# Shaping a nanobody against a DUF6883 protein

The surface this nanobody covers joins a helical patch rich in charged side chains, a largely hydrophobic stretch of strands, and neighboring loops. It belongs to a DUF6883 domain-containing protein from Cytophagales.

The target sequence is: MLRIDGKVIIESRKITEYLLIWKAESDKSAFLQRLGYSLDNWQELEADIRYIIAEGSAIYSRPAPFGGDLYQVKGTLRNFGVITVWLYLAEPTSWRFVTLFPQKS

The starting nanobody is: EVQLLESGGGEVQPGGSLRLSCAASGFTFSSSLMSWYRQAPGKQREWVSVIDSAGRTDYAESVKGRFTISRDNAKNTLYLQMSSLRAEDTAVYYCVRLFDPNLLHYHDSFDYWGQGTLVTVKP

Here is the predicted structure of the unmutated complex.
């Protein structure tokens, strides 16, 4: 379990072109829209994801395909439990947002 | 509308070769991350290979050295060259578009799937 330090990277296209775009399979946009997130306020989602990693603890998951390691950080979006996935690189230390999904239960 | 249409599957003897193709449309193929997955009868889908927009590739250990992923951005086509085929390679092979290479093992976070093409390696 790692405490978060170093650079935190959340690419805007991850939010505006992936999370908030409806897809026929594996869609996350309907879930996020139910929580009040849309393309009109996408910066609020970015800020809330950044808060999750700033306040959470990272739990190792698996090696990343092109280097680094993947970690999970549990948190909430608008009082709804989620798990966020992050790419950790050690040198220089950085955490890059990968995806999120609802926490079961 | 994103479409991914696989082809090139068939029956082959052990040690044989096949080349799979995936025709892509409805998105900017040259900037996309593309991958192959497979599903053997009665088993979960598993990752096979990935190629990013810069041409970097990675492979599942079980196919490393035998399979080669490639892309032709002028033809909007993804390829999987399979050689030294074995009975355990028998599966339906799927072309997949991924937003991020770090999503390879998060199957509920994939962008789009093709219909699949069957590869059968005879016993």
């Amino acid at each position: 379990m790692l405490r978060i330090d170093g650079k935190v990277i959340i690419e805007s296209r991850k939010i505006t072109e992936y999370l908030l775009i409806w897809k026929a399979e594996s869609d996350k946009s309907a879930f996020l829209q139910r929580l009040g997130y849309s393309l009109d306020n996408w910066q609020e989602l970015e800020a809330d994801i950044r808060y999750i990693i700033a306040e959470g603890s990272a739990i190792y998951s698996r090696p990343a395909p092109f280097g680094g390691d993947l970690y999970q950080v549990k948190g909430t979006l608008r009082n709804f439990g989620v798990i966020t996935v992050w790419l950790y690189l050690a040198e220089p230390t950085s955490w890059r947002f990968v995806t999120l999904f609802p926490q079961k239960s | 509308e994103v479409q991914l249409l696989e082809s090139g599957g068939g029956e082959v003897q052990p040690g044989g070769s096949l080349r799979l193709s995936c025709a892509a449309s409805g998105f900017t193929f040259s900037s996309s991350l593309m991958s192959w997955y497979r599903q053997a009868p009665g088993k979960q889908r598993e990752w096979v290979s990935v190629i990013d927009s810069a041409g970097r590739t990675d492979y599942a250990e079980s196919v490393k050295g035998r399979f080669t992923i490639s892309r032709d951005n002028a033809k909007n086509t993804l390829y999987l060259q399979m050689s030294s085929l074995r009975a355990e390679d028998t599966a339906v092979y799927y072309c997949v578009r991924l937003f991020d290479p770090n999503l390879l093992h998060y199957h509920d976070s994939f962008d789009y799937w093709g219909q699949g093409t069957l590869v059968t390696v005879k016993p």

Every structure and binding effect here is predicted by computation, with nothing measured in a laboratory. Residues are numbered sequentially along each chain, without an antibody numbering scheme.

At the start, the nanobody's third binding loop, CDR3, supplies most of the interface, with help from CDR2 and the framework. All substitutions are in the nanobody. Each mutant is built on and compared with the current lead, initially the starting design.

1. What does Phe99Tyr do in CDR3? It leaves predicted binding about the same, so the lead stands. Phenylalanine rests against the target's helical Arg13, Lys14, Glu17 and Tyr18. Tyrosine keeps Lys14 and Tyr18 and hydrogen bonds to the Arg13 backbone. Elsewhere, binder Asp108 gains a hydrogen bond to target Tyr18 while binder Tyr106 loses one to target Ser61, so gains and losses may cancel.

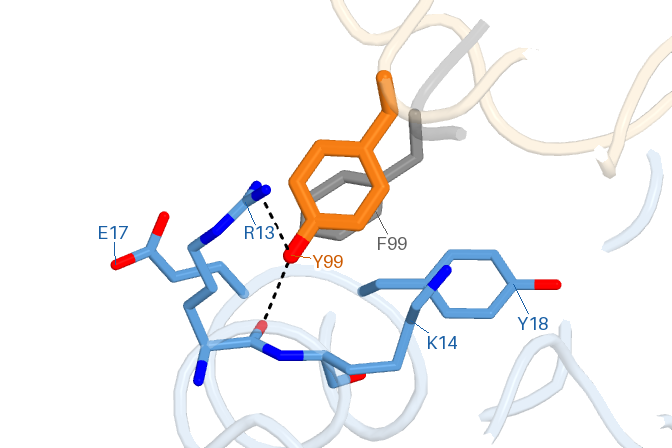
Phe99Tyr, with the old side chain in gray, the new in orange, and target Arg13, Lys14, Glu17 and Tyr18 in blue. Only one of the repeated predictions is pictured each time, with dashes for its possible hydrogen bonds; only those that persist from model to model count as bonds in the text.

2. How do Asp100Phe and Tyr106Leu fare together in CDR3? They are predicted to weaken binding greatly. In the lead, Asp100 forms a salt bridge with target Lys14, while Tyr106 hydrogen bonds to target Ser61 and lies against Val85 and Phe101 on the target's strands. The mutant cannot be placed reliably, and losing either the charge or the phenol ring could be responsible.

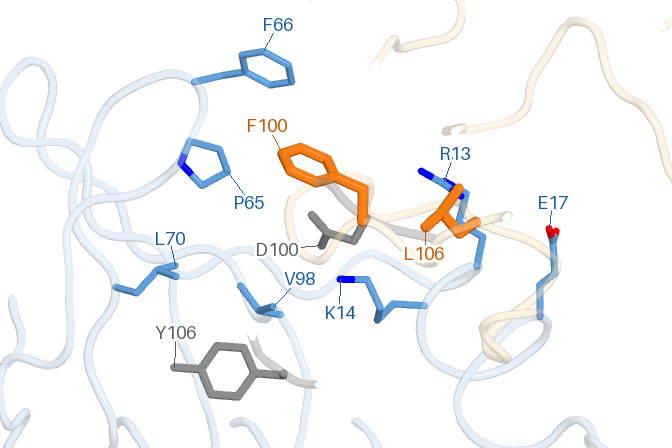
Asp100Phe and Tyr106Leu laid onto the earlier pose, near target Lys14, Phe66, Leu70 and Val98.

3. What about the CDR3 pair Pro101Val and Phe110Glu? The mutant scores level with the lead and is not kept. Position 101 trades target Phe66 for Leu70 and Val98. Position 110, which only grazes the target loop around Glu25, now grazes target Lys104. The whole nanobody sits differently, so these are more than local changes.

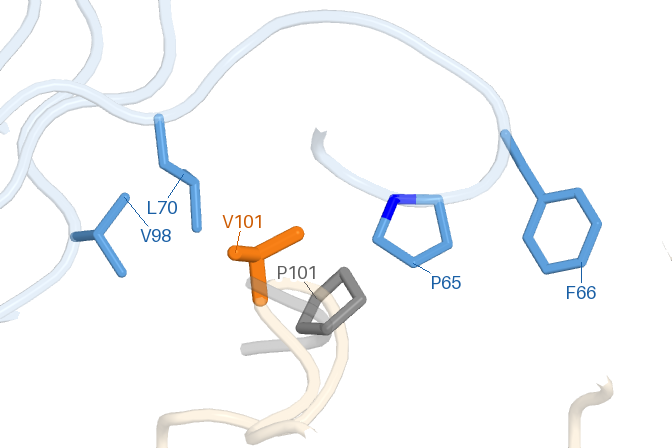
Pro101Val with target Pro65, Phe66, Leu70 and Val98.

4. Do Phe99Gln and Asn102Tyr, both in CDR3, shift the balance? Computed binding hardly moves, and the lead stays. Gln99 gives up the helical patch apart from brushing target Arg13. Asn102 touches target Leu70 and Val98, whereas tyrosine reaches Ala64, Pro65, Leu87 and Val98. Binder Asp52 and Asp108 also gain contacts, so the additions may offset the loss at 99.

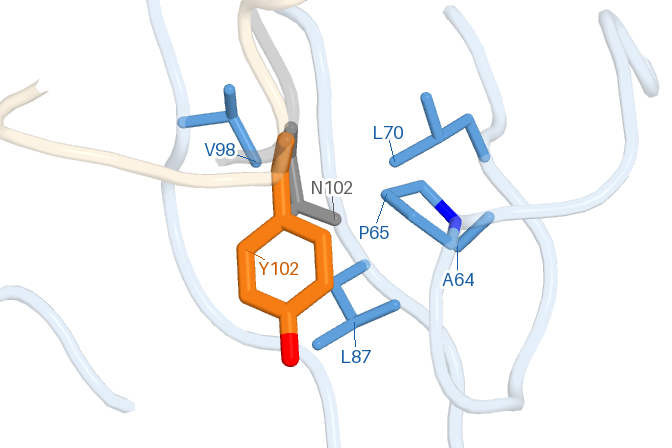
Asn102Tyr with target Ala64, Pro65, Leu70, Leu87 and Val98.

5. What follows from Asn102Met with Tyr106Phe in the same loop? The pair is computed to be unfavorable. Both remove polar groups facing the target's strands, including the hydroxyl that can bond to target Ser61. With no dependable pose, neither substitution can be singled out.

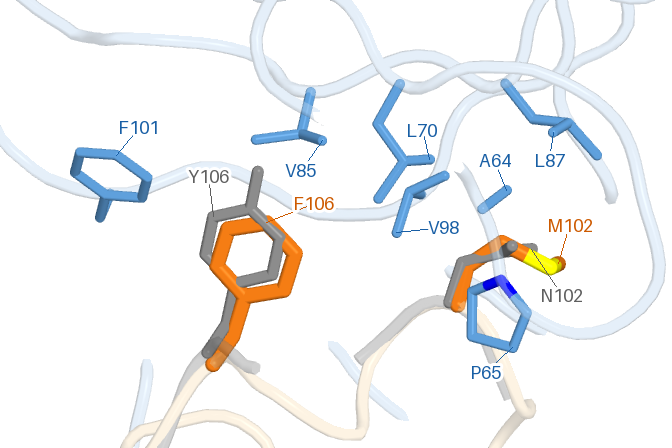
Asn102Met and Tyr106Phe with target Leu70, Val85, Leu87, Val98 and Phe101.

6. How does CDR3 respond to Leu103Trp? This mutant scores far below the lead. Leucine nestles against target Tyr18, Val98 and Thr99, where helix meets strand. The mutant's placement is uncertain, but a plausible inference is that the bulky indole does not fit there.

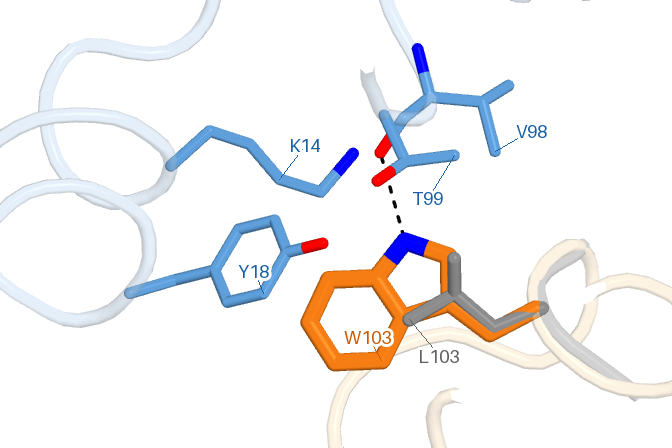
Leu103Trp with target Lys14, Tyr18, Val98 and Thr99.

7. And its neighbor, with Asn102Leu alone? Predicted binding weakens sharply, and no trustworthy pose emerges. Leucine looks like a natural partner for target Leu70 and Val98, so the contacts do not explain this. Size alone is unlikely, since mutant 4 accommodates tyrosine. Perhaps a polar group helps the loop hold its shape.

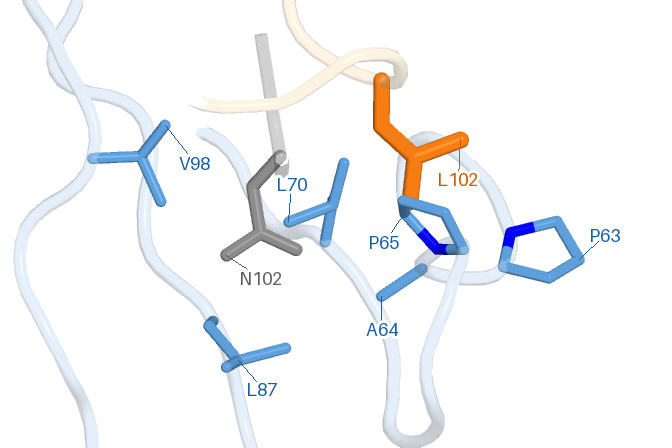
Asn102Leu laid onto the earlier pose, near target Pro65, Leu70, Leu87 and Val98.

8. What happens with Ser109Arg and Asp111Glu, late in CDR3? Together they score below the lead. Ser109 hydrogen bonds to target Lys28, and Asp111 lies against target Lys23. An arginine near these lysines may be repelled, though the pose is unreliable and the two effects cannot be separated.

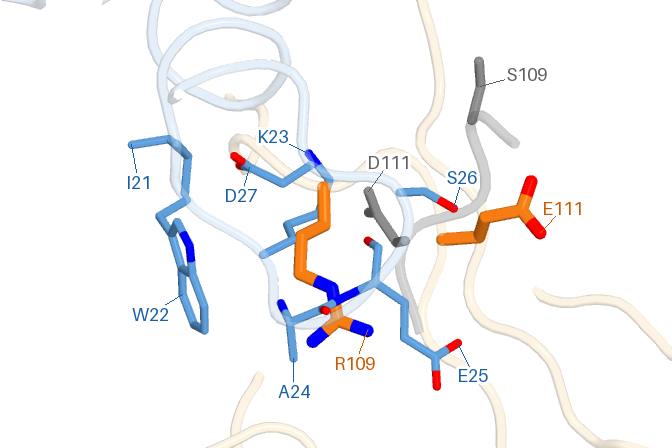
Ser109Arg and Asp111Glu laid onto the earlier pose, beside target Ile21 through Asp27.

9. How does Asp58Phe in CDR2 combine with Tyr106Val in CDR3? The combination is predicted to weaken binding. Asp58 only skims target Pro65 and Phe66, while Tyr106 spans target Ser61, Val85 and Phe101. Valine lacks tyrosine's reach and hydroxyl, which may explain the drop. Without a settled pose, the effect of Phe58 remains unknown.

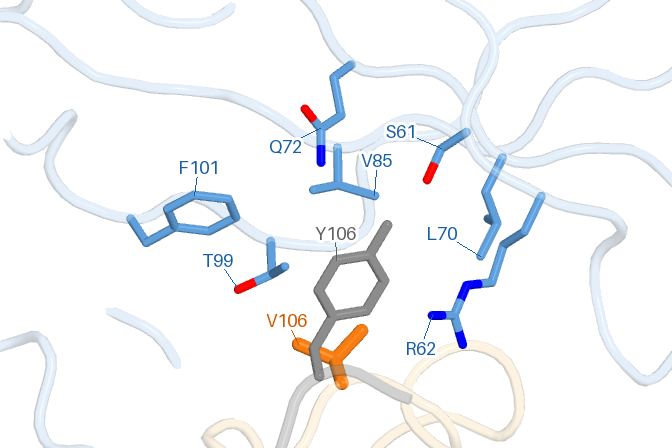
Tyr106Val with target Ser61, Arg62, Val85 and Phe101.

10. What do Thr57Asp in CDR2 and His105Tyr in CDR3 change? They are computed to be roughly neutral and are not carried forward. Position 57 loses a faint touch on target Phe66. Tyr105 keeps histidine's contact with target Arg62 and adds Pro65, suggesting room for another ring.

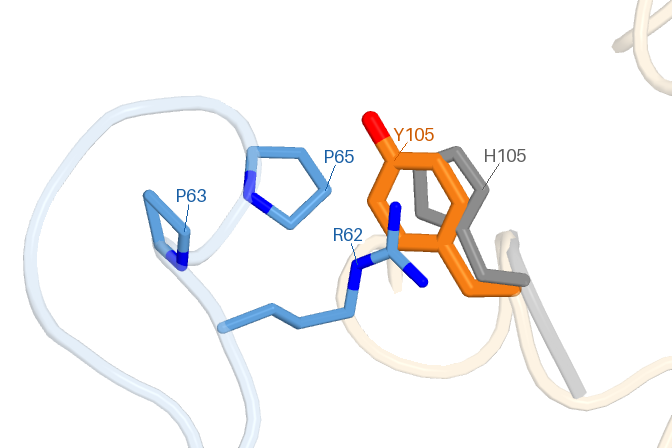
His105Tyr with target Arg62, Pro63 and Pro65.

11. What if Phe99Tyr comes with Asp100Tyr in CDR3? The result is computed to be strongly unfavorable, with no clear binding pose. Because Phe99Tyr alone is neutral, suspicion falls on position 100. As in mutant 2, an uncharged ring replaces the carboxylate that pairs with target Lys14.

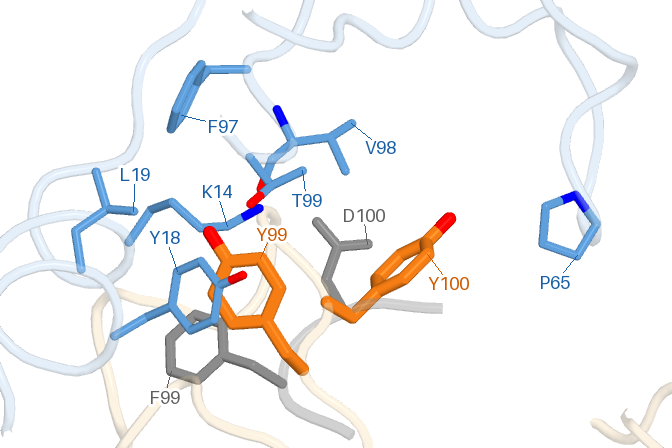
Phe99Tyr and Asp100Tyr laid onto the earlier pose, near target Lys14, Tyr18 and Val98.

12. Does Phe99Trp make a difference in CDR3? It scores about even with the lead, which stays. Tryptophan covers the same target residues as phenylalanine: Arg13, Lys14, Glu17 and Tyr18. The larger ring apparently fits without finding new partners.

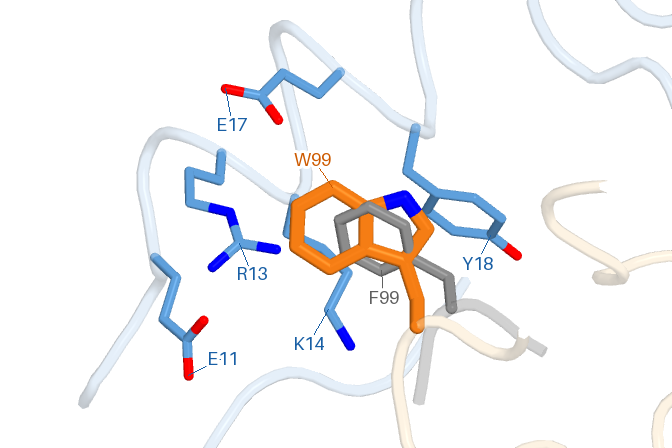
Phe99Trp with target Glu11, Arg13, Lys14, Glu17 and Tyr18.

13. Where do Asp52Arg in CDR2 and Tyr112Asn in CDR3 land? They score below the lead. Asp52 only just reaches target Phe66, and Tyr112 has no lasting contact with the target. These sparse contacts do not explain the result, and the mutant's pose is uncertain.

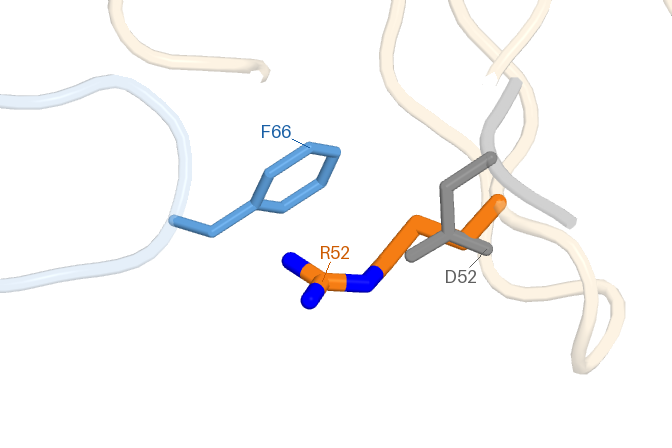
Asp52Arg with target Phe66.

14. What comes of Asp58Ala in CDR2 and Asp111Gly in CDR3? They are predicted to strengthen binding, and this mutant becomes the current lead. Ala58, like the aspartate, only grazes target Phe66, and Gly111 gives up target Lys23. The gains appear elsewhere: binder Asp108 now forms a salt bridge with that lysine, and both touches and hydrogen bonds to target Tyr18. Binder Phe99 withdraws from target Lys14, Glu17 and Tyr18. Glycine may let CDR3 resettle, but neither substitution is tested alone.

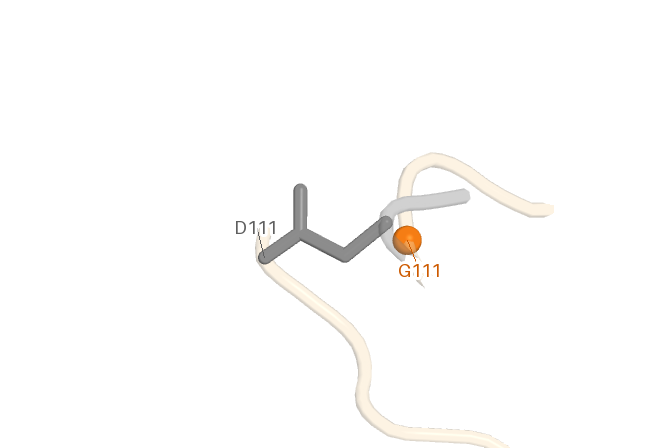
Asp111Gly, with the old binder laid onto the new pose and no target residue near enough to draw.

15. How do the CDR3 substitutions Asn102Phe and His105Ile fare? The mutant scores below the current lead. Phe102 keeps target Leu87 and Val98 and exchanges Leu70 for Ala64 and Pro65. Ile105 touches target Arg62 and Pro65 but lacks the hydrogen bond that His105 makes to Arg62 in this lead. Binder Arg97 also comes close to the like-charged target Arg13. These costs may outweigh new hydrogen bonds from binder Arg45 and Tyr112 to target Glu25 and Glu17.

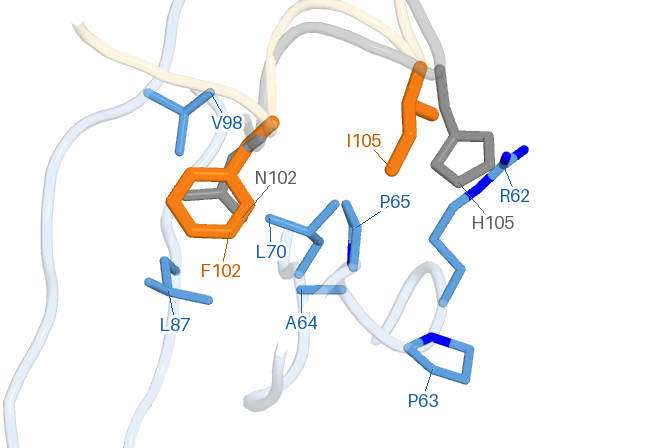
Asn102Phe and His105Ile with target Arg62, Pro65, Leu70, Leu87 and Val98.

16. What is the effect of Asp52Gly in CDR2 with Phe110Arg in CDR3? Modelled binding is much weaker. In the current lead, Asp52 leans on target Phe66, and Phe110 covers target Arg13, Lys14, Glu17 and Tyr18, the patch originally held by binder Phe99. Gly52 scarcely reaches Phe66, and Arg110 makes no stable contact, possibly repelled by the patch's positive charges. Phe99 partly returns and binder Ala58 meets target Pro65, but binder Asp108 and Ser109 lose contacts with target Ser26 and Lys23. Either substitution could contribute.

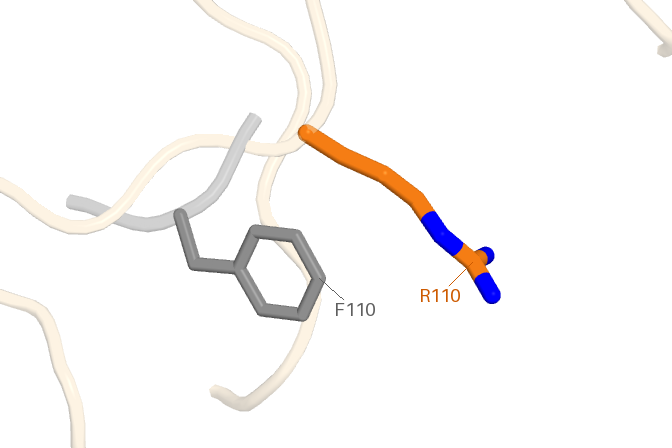
Phe110Arg, with the old binder laid onto the new pose and no target residue within drawing range.

17. What does Ala58Ile do in CDR2? It scores far above the current lead and replaces it. Alanine hardly reaches target Phe66, whereas isoleucine sits against the ring. As the only substitution, it earns the credit, probably because its larger hydrophobic side chain helps bury that loop phenylalanine.

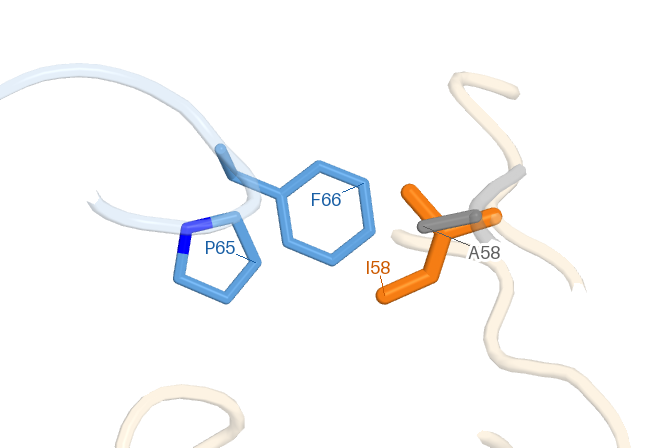
Ala58Ile with target Pro65 and Phe66.

The best design overall is mutant 17, which carries Asp58Ile and Asp111Gly relative to the start. It scores far above the starting nanobody, and its interface is predicted with confidence.

Its sequence is: EVQLLESGGGEVQPGGSLRLSCAASGFTFSSSLMSWYRQAPGKQREWVSVIDSAGRTIYAESVKGRFTISRDNAKNTLYLQMSSLRAEDTAVYYCVRLFDPNLLHYHDSFGYWGQGTLVTVKP

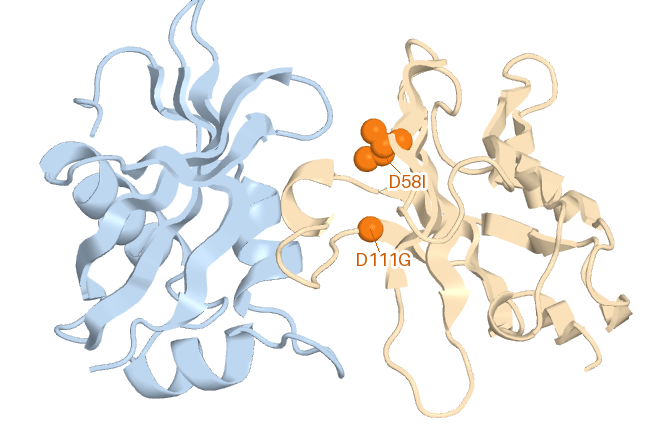
The final complex, with the target in pale blue, the nanobody in pale orange, and side chains that differ from the start as orange spheres.

For this target, the predictions favor a binder that surrounds target Phe66. Binder Val50, Asp52, Arg56, Ile58 and Pro101 do so, and the branched hydrophobic side chain at 58 gives the clearest single gain.

Along the target's strands, they favor keeping binder Leu103, the small polar Asn102, a ring capable of hydrogen bonding at 105, and Tyr106, although the last two are changed only in paired substitutions. Across the helical patch and adjoining loop, they favor acidic side chains at binder 100 and 108, paired with target Lys14 and Lys23. In the arrangement that comes with Gly111, an aromatic ring at binder 110 covers the helical patch, while position 99 is tolerant in the starting design.

The predictions argue against tryptophan at 103 and leucine at 102. Less directly, they also disfavor aromatic residues in place of Asp100, nonpolar replacements for Tyr106, and arginine at 109 or 110, where the target already presents positive charge.